# Substitutions in a minibinder against a bacterial EndoU nuclease domain

The target is an EndoU nuclease domain-containing protein from Bacillota.

Target sequence: MLGGALDLTGAGGAKLDKTLMKELAESGVKYNADDVVMITKTVDGKLLWLEKGNASSGLKHIVDGHAVHFADKGITDIPSLLNKVLNTTPIKTGSSAKGLYADYLINGIKYRVAYGTNGYIVSFYPID

Starting binder: QPIEELSFDELYLALGEAVAEAMSGKPPSKRAIRTIKLFVKRYPDGWEMYLRNNPGVDVDVNQ

Predicted starting complex, target first:
Amino acid sequence: MLGGALDLTGAGGAKLDKTLMKELAESGVKYNADDVVMITKTVDGKLLWLEKGNASSGLKHIVDGHAVHFADKGITDIPSLLNKVLNTTPIKTGSSAKGLYADYLINGIKYRVAYGTNGYIVSFYPID
Amino acid sequence: QPIEELSFDELYLALGEAVAEAMSGKPPSKRAIRTIKLFVKRYPDGWEMYLRNNPGVDVDVNQ
């Protein structure tokens, strides 16, 4: 594999659902459509999306801060795992009015997803 | 653990709690004020994204 332990197109898990992309486009939230690498709805019906991002948020932030933590658990396709995680029922949700997160348990591993109230995925990482 | 030692991801969650406190209608704690000010200073691009991604946040970081 040439130079890409992580595929920013989400080839392992995130074919961009055209219906969801249209829903995002019509929602009025600010986002960078060309940078979307994963989009899904949670089991509660909330639209969440992951962008290529920057040092502070999105896929680049996740990789820069946590790629080794995912690799230690045998995971190299972070957007694919994130899509799978978000389609399960969380074990915990954060109730801060302006900082949302949800925790998930998948195959014995706990994960945290942090996101904005508009559905932008800020970060994703294993916890414990 | 001092807030100055928190990673971005840890400080981000603390920020959410601090913002909620600041928007509660009661005077925010010194720690909440310090948390918001620290995040804004360290991660000004992250603060701009936070405001974009959390519409309706209205906090005075100059308290």
């Amino acid at each position: 594999m040439l130079g890409g332990a992580l595929d920013l197109t989400g080839a392992g898990g995130a074919k961009l659902d055209k219906t969801l992309m249209k829903e995002l486009a019509e929602s009025g939230v600010k986002y960078n459509a060309d940078d979307v690498v994963m989009i899904t709805k949670t089991v509660d019906g909330k639209l969440l999306w992951l962008e290529k991002g920057n040092a502070s948020s999105g896929l680049k932030h996740i990789v820069d801060g946590h790629a080794v933590h995912f690799a230690d658990k045998g995971i190299t396709d972070i957007p694919s795992l994130l899509n799978k995680v978000l389609n399960t029922t969380p074990i915990k949700t954060g109730s801060s009015a302006k900082g949302l997160y949800a925790d998930y348990l998948i195959n014995g591993i706990k994960y945290r997803v942090a996101y904005g109230t508009n559905g932008y995925i800020v970060s994703f990482y294993p916890i414990d | 653990q001092p807030i100055e030692e928190l990673s971005f991801d840890e400080l981000y969650l603390a920020l959410g709690e601090a913002v909620a406190e600041a928007m509660s209608g009661k005077p925010p704690s010194k720690r909440a004020i310090r948390t918001i000010k620290l995040f804004v200073k360290r991660y000004p691009d992250g603060w701009e994204m936070y405001l974009r991604n959390n519409p309706g946040v209205d906090v005075d970081v100059n308290q």

All structures and binding effects here are a model's plausible guesses, not measurements.

## Trial 1: tyrosine in place of Gly46

Problem: Does binding benefit from tyrosine in place of the binder's Gly46?

Solution: No, it is a large predicted liability against the incumbent, the best design so far. Gly46, in helix 3, grazes target Ser56. Tyrosine yields no reliable pose, perhaps because its ring lacks room.

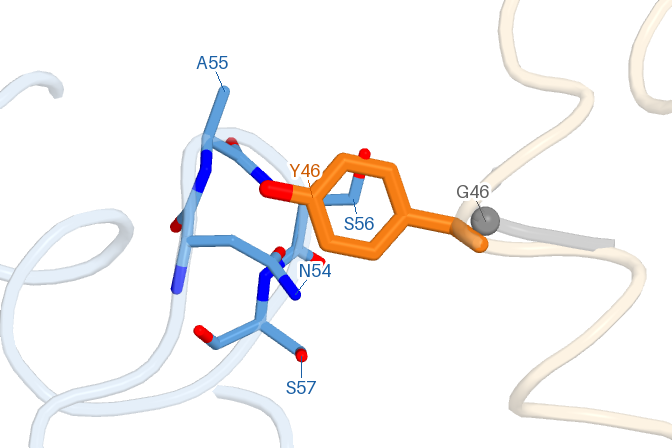
Tyrosine (orange) in place of Gly46 (gray), overlaid on the incumbent's pose near target Ser56 and Ser57 (blue). Each close-up shows one of several predicted models, with close polar atoms joined by dashes; the text counts only contacts that most of the models share.

## Trial 2: threonine in place of Asn54

Problem: How would binding shift with threonine in place of the binder's Asn54?

Solution: It would probably strengthen, and this becomes the incumbent. The loop residue trades a hydrogen bond to target Thr117's backbone for packing against target Lys98. Threonine's methyl group may suit the lysine's hydrocarbon stem.

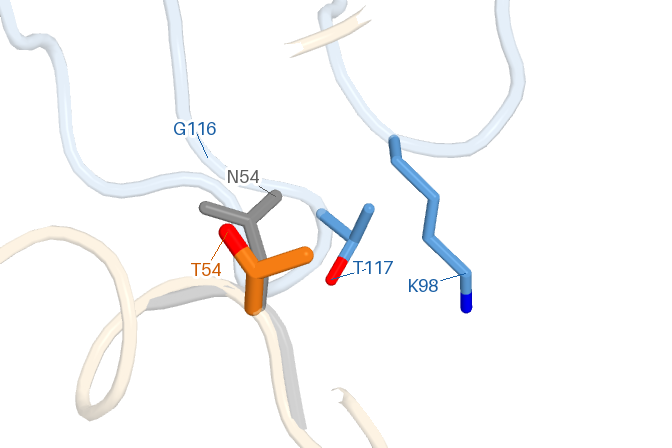
Threonine in place of Asn54, with target Lys98 and Thr117.

## Trial 3: threonine in place of Tyr12

Problem: What is the expected outcome of threonine in place of the binder's Tyr12?

Solution: Binding is likely much impaired. Tyr12, in helix 1, rests on target strand residues Ala114 and Val122. Threonine gives no dependable pose, presumably being too small to cover this nonpolar patch.

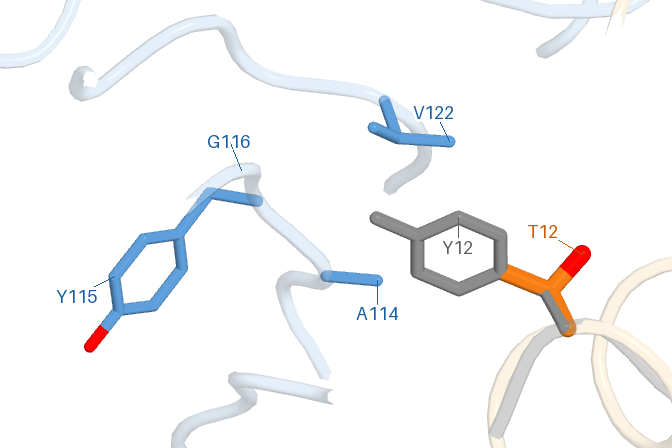
Threonine in place of Tyr12, overlaid on the incumbent's pose near target Ala114 and Val122.

## Trial 4: arginine in place of Gly16

Problem: Is anything gained from arginine in place of the binder's Gly16?

Solution: No, a large loss is predicted. Gly16, in helix 1, hydrogen-bonds through its backbone to target Ser96. Arginine leaves the pose uncertain, suggesting that this close approach cannot accommodate a long side chain.

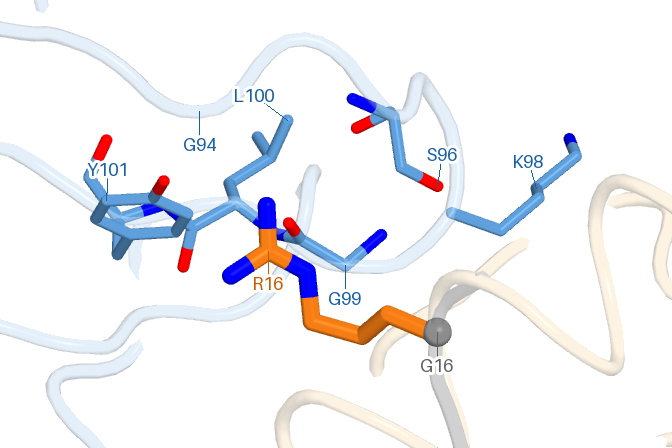
Arginine in place of Gly16, overlaid on the incumbent's pose near target Ser96, Lys98 and Tyr101.

## Trial 5: tyrosine in place of Val19

Problem: How would binding respond to tyrosine in place of the binder's Val19?

Solution: It would likely weaken sharply. Val19, in helix 1, lies against target Lys98. With tyrosine the model finds no convincing pose, possibly because the ring crowds that loop.

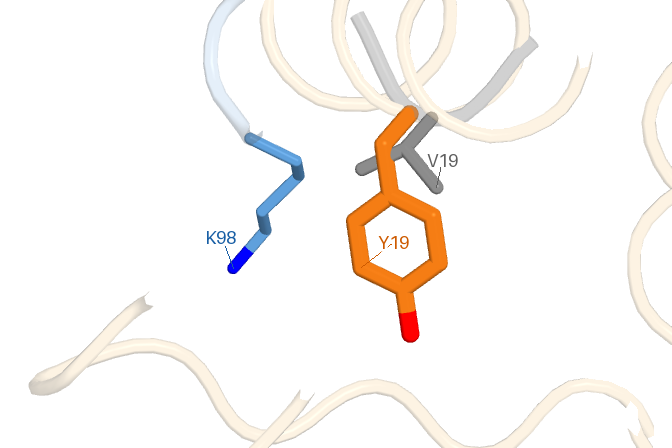
Tyrosine in place of Val19, with target Lys98.

## Trial 6: glutamine in place of Phe8

Problem: How should glutamine in place of the binder's Phe8 compare with the incumbent?

Solution: Binding is likely improved, and the substitution is kept. Phe8, in helix 1, touches target Ser56 and His61. Glutamine retains only His61, while binder Gly46 gains a backbone hydrogen bond to Ser56. A slimmer, polar side chain may suit these polar neighbors.

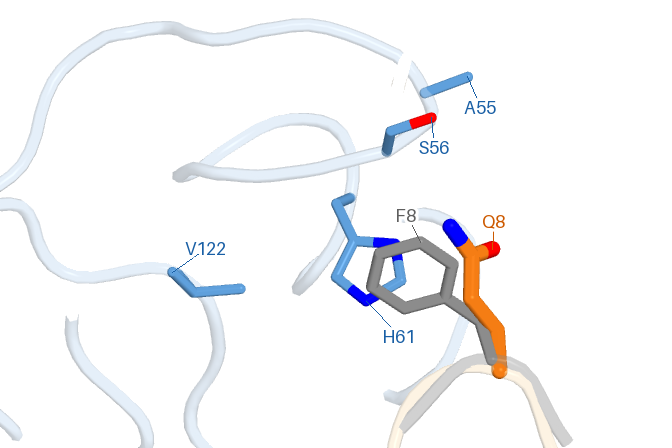
Glutamine in place of Phe8, with target Ser56 and His61.

## Trial 7: tyrosine in place of Gly46

Problem: With Thr54 and Gln8 in the binder, does tyrosine in place of Gly46 help?

Solution: No, it remains a large predicted liability. Gly46's backbone now bonds to target Ser56, and tyrosine again leaves no reliable pose. Space here still appears tight.

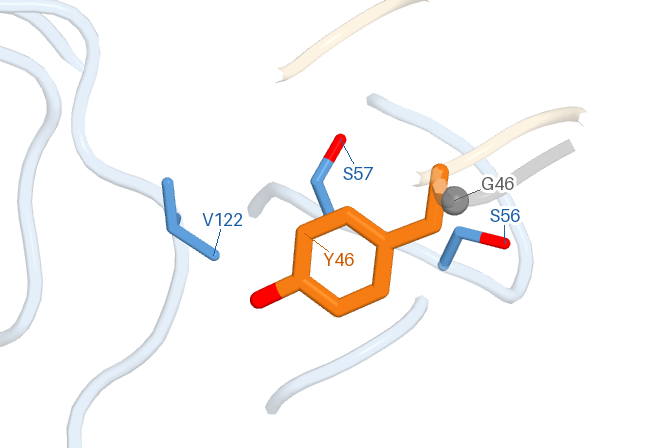
Tyrosine in place of Gly46, with target Ser56, Ser57 and Val122.

## Trial 8: threonine in place of Gln8

Problem: How would binding shift with threonine in place of the binder's Gln8?

Solution: It would likely weaken. Threonine still touches target His61, and binder Tyr43 gains contact with target Ser56. However, binder Leu13, Gly46 and Tyr50 lose interactions with target Arg112, Ser56 and Lys98, respectively. The short, branched side chain may alter how the helices sit.

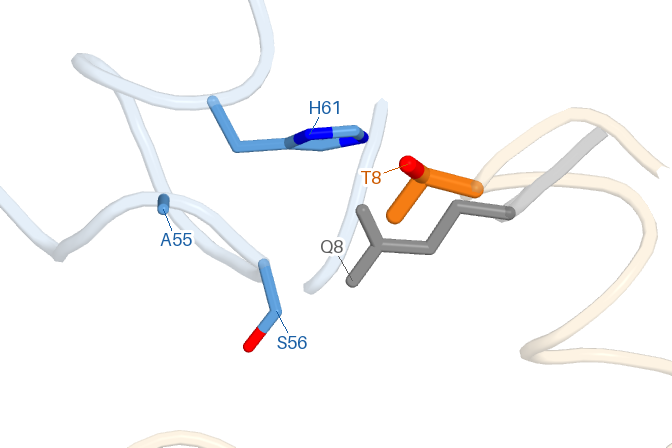
Threonine in place of Gln8, with target Ser56 and His61.

## Trial 9: histidine in place of Gln8

Problem: What outcome is expected from histidine in place of the binder's Gln8?

Solution: Binding is likely comparable, so Gln8 stays. Histidine keeps the contact with target His61 and adds target Ser56. Like glutamine, it is polar and reaches farther than threonine, which may be what matters.

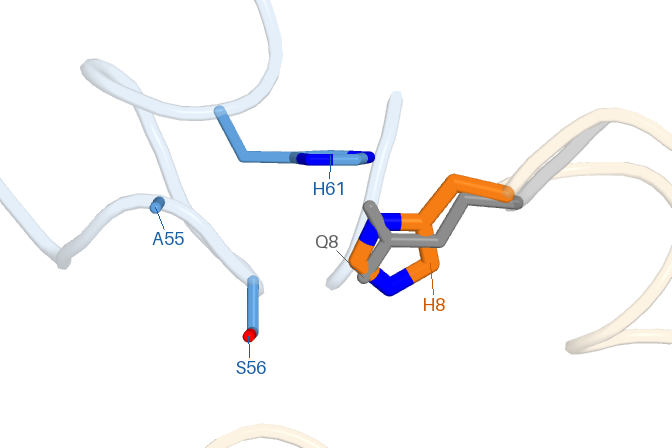
Histidine in place of Gln8, with target Ser56 and His61.

## Trial 10: glutamate in place of Asp45

Problem: Is there any benefit from glutamate in place of the binder's Asp45?

Solution: Neither benefit nor harm is predicted, and Asp45 stays. In helix 3, aspartate only brushes target Ser56. The longer glutamate hydrogen-bonds to it and packs against both it and target Asn54, but these contacts may merely replace interactions with water.

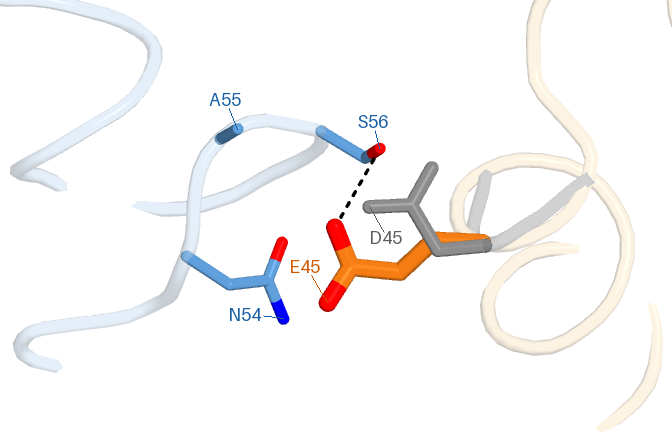
Glutamate in place of Asp45, with target Asn54 and Ser56.

## Trial 11: phenylalanine in place of Met23

Problem: How would binding change with phenylalanine in place of the binder's Met23?

Solution: It would probably weaken. Both side chains pack from helix 1 against target Lys98, so the contacts do not explain the loss. Flexible methionine may fit the lysine better than a rigid ring does.

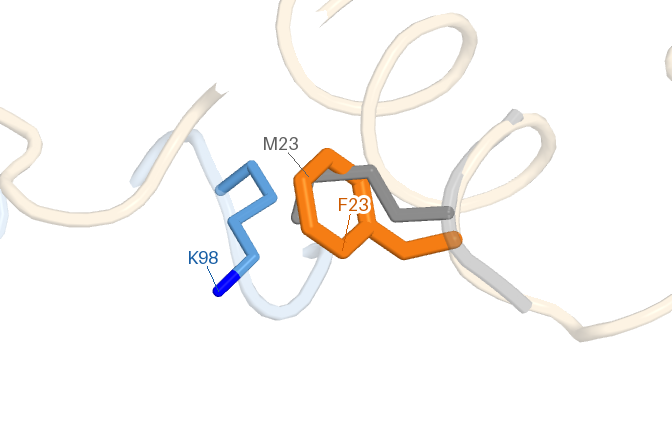
Phenylalanine in place of Met23, with target Lys98.

## Trial 12: isoleucine in place of Tyr12

Problem: How should isoleucine in place of the binder's Tyr12 fare?

Solution: Binding is likely impaired. Isoleucine holds target Val122 but loses target Ala114. Nonpolar character apparently preserves the pose better than threonine does, but covering the whole patch may take tyrosine's reach.

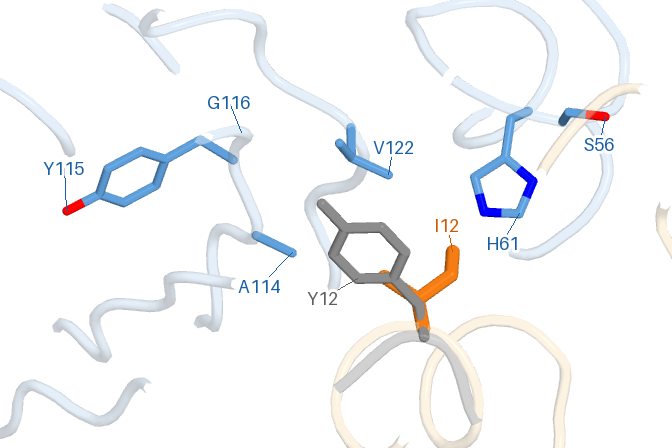
Isoleucine in place of Tyr12, with target Ala114 and Val122.

## Trial 13: asparagine in place of Asp9

Problem: Does binding gain from asparagine in place of the binder's Asp9?

Solution: No, a large loss is predicted. From helix 1, Asp9 hydrogen-bonds to target His61, His66 and Ser123 and rests against target Tyr125. Asparagine gives no trustworthy pose. It is similar in size but neutral, with a donor replacing an acceptor, so the site probably needs the carboxylate.

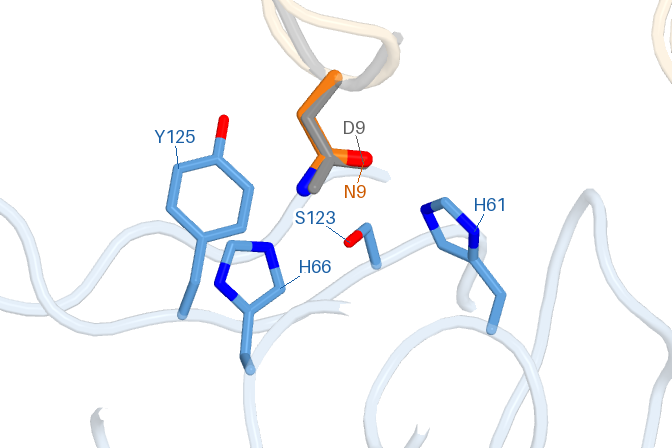
Asparagine in place of Asp9, overlaid on the incumbent's pose near target His61, His66, Ser123 and Tyr125.

## Trial 14: asparagine in place of Tyr12

Problem: How would binding shift with asparagine in place of the binder's Tyr12?

Solution: It would likely weaken greatly. The binder adopts a different pose, where Asn12 makes a backbone hydrogen bond to target Ser56 instead of covering target Ala114 and Val122. Small polar residues seem unable to anchor that patch.

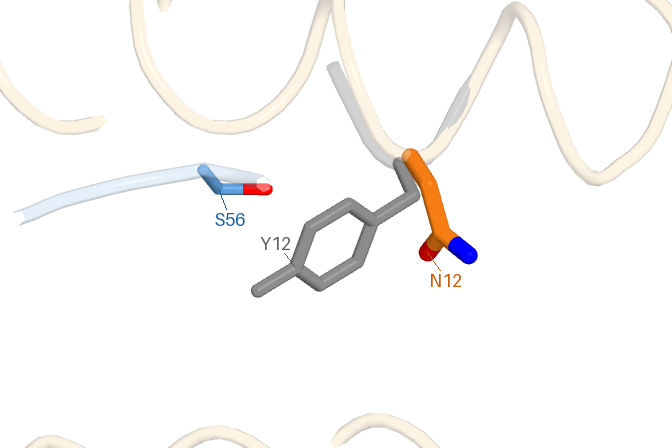
Asparagine in place of Tyr12 near target Ser56, with the old binder overlaid on the new pose.

## Trial 15: glutamate in place of Tyr50

Problem: What is expected of glutamate in place of the binder's Tyr50?

Solution: Binding is likely much impaired. Tyr50, in helix 3, lies against target Lys98 and hydrogen-bonds to its backbone. Glutamate leaves the pose unresolved, suggesting that opposite charge cannot replace the ring and hydroxyl.

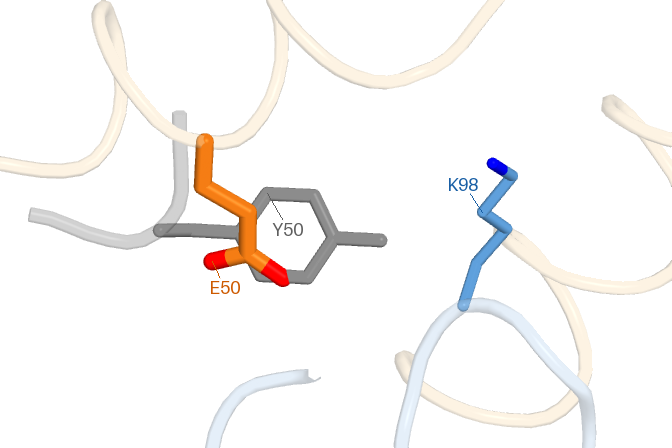
Glutamate in place of Tyr50, overlaid on the incumbent's pose near target Lys98.

## Trial 16: phenylalanine in place of Leu13

Problem: Does phenylalanine in place of the binder's Leu13 offer any benefit?

Solution: None, as it is a large predicted liability. Both residues pack from helix 1 against target Tyr101 and Arg112, and binder Asp9 even gains packing against target His61. The contacts leave the loss unexplained, though the ring may be too bulky.

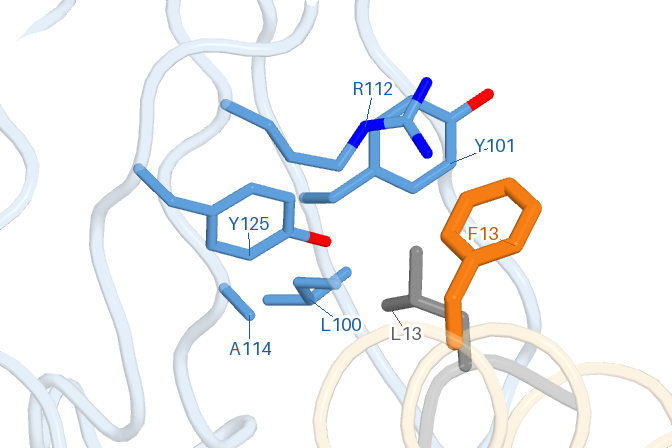
Phenylalanine in place of Leu13, with target Tyr101 and Arg112.

## Trial 17: asparagine in place of Met23

Problem: How would binding respond to asparagine in place of the binder's Met23?

Solution: It would probably weaken. Shorter and polar, asparagine scarcely reaches target Lys98, where methionine packs. Binder Gln8 and Asp45 gain contacts with target Ser56 and Asn54, respectively. However, binder Gly46 loses its bond to Ser56, and binder Asn53 loses its backbone pairing with target Thr117 and Asn118.

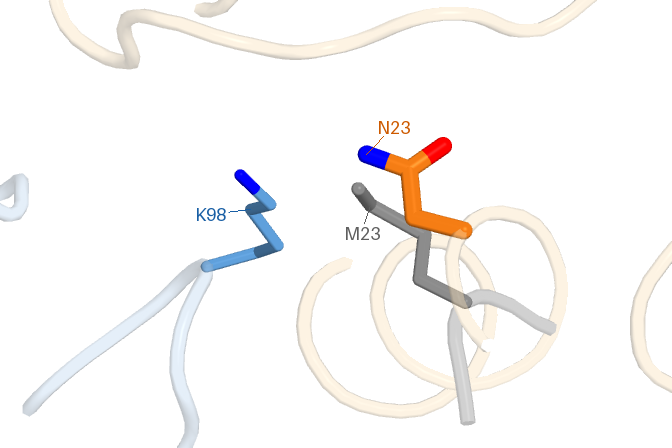
Asparagine in place of Met23, with target Lys98.

## Trial 18: glutamate in place of Ala20

Problem: How should glutamate in place of the binder's Ala20 compare with the incumbent?

Solution: Binding is likely improved, making this the incumbent. Ala20, in helix 1, touches only target Lys98. Glutamate keeps that contact, packs against target Ser96, and hydrogen-bonds to Ser96 and the backbone of target Ala97. Its length and carboxylate seem well matched to this loop.

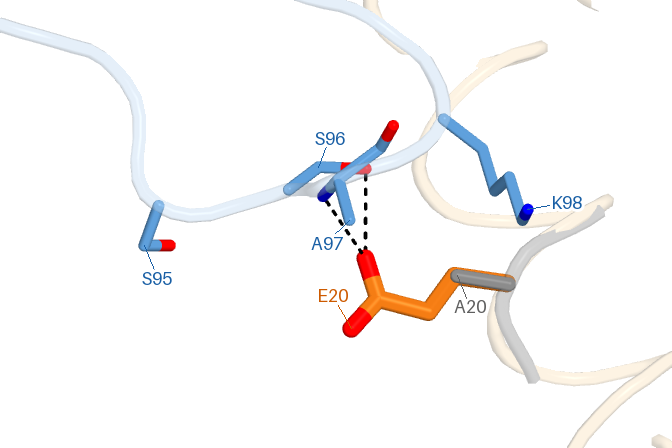
Glutamate in place of Ala20, with target Ser96, Ala97 and Lys98.

## Trial 19: proline in place of Glu20

Problem: Is there any benefit from proline in place of the binder's Glu20?

Solution: No, it is a predicted liability, so Glu20 stays. Proline gives up glutamate's loop interactions, makes no lasting target contact and may distort helix 1. New contacts from binder Gln8, Tyr12 and Arg52 to target Ser56, Tyr115 and Tyr120, respectively, apparently fail to compensate.

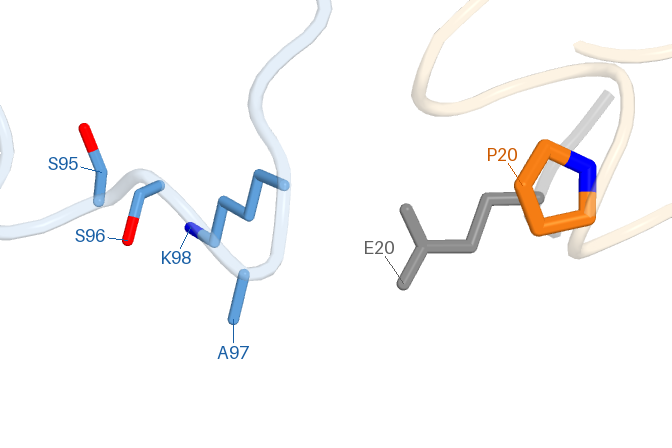
Proline in place of Glu20, with target Ser96, Ala97 and Lys98.

## The resulting design

The best design carries glutamine in place of Phe8, glutamate in place of Ala20 and threonine in place of Asn54. It has a confidently modelled interface and is predicted to bind far better than the starting binder.

Final binder: QPIEELSQDELYLALGEAVEEAMSGKPPSKRAIRTIKLFVKRYPDGWEMYLRNTPGVDVDVNQ

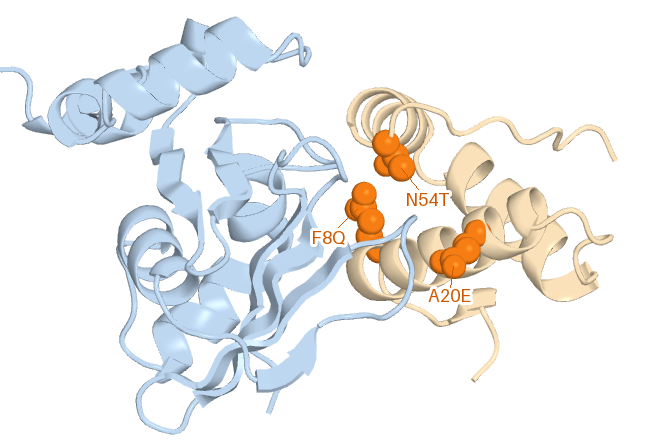
The final complex, with the target pale blue, the binder pale orange and the substituted side chains as orange spheres.

## What this target wants from a binder

The predictions favor a core on the binder's helix 1: Asp9's carboxylate for target His61, His66 and Ser123, Tyr12's ring over target Ala114 and Val122, and Leu13 against target Tyr101 and Arg112. Beside His61, binder position 8 does best with glutamine or histidine.

Around target Lys98, they favor packing from binder Val19, Met23, Tyr50 and Thr54, with Glu20 hydrogen-bonding to the same loop. Binder Met49, Arg52 and Asn53 also engage the target around Tyr120, Glu51 and Asn118, respectively, but remain untested.

In the binder, the predictions argue against bulk at Gly16 and Gly46, aromatic rings at positions 13, 19 and 23, a neutral amide at 9, smaller residues at 12, 23 and 50, threonine at 8 and proline at 20. Extra contacts alone, as at position 45, need not improve predicted binding.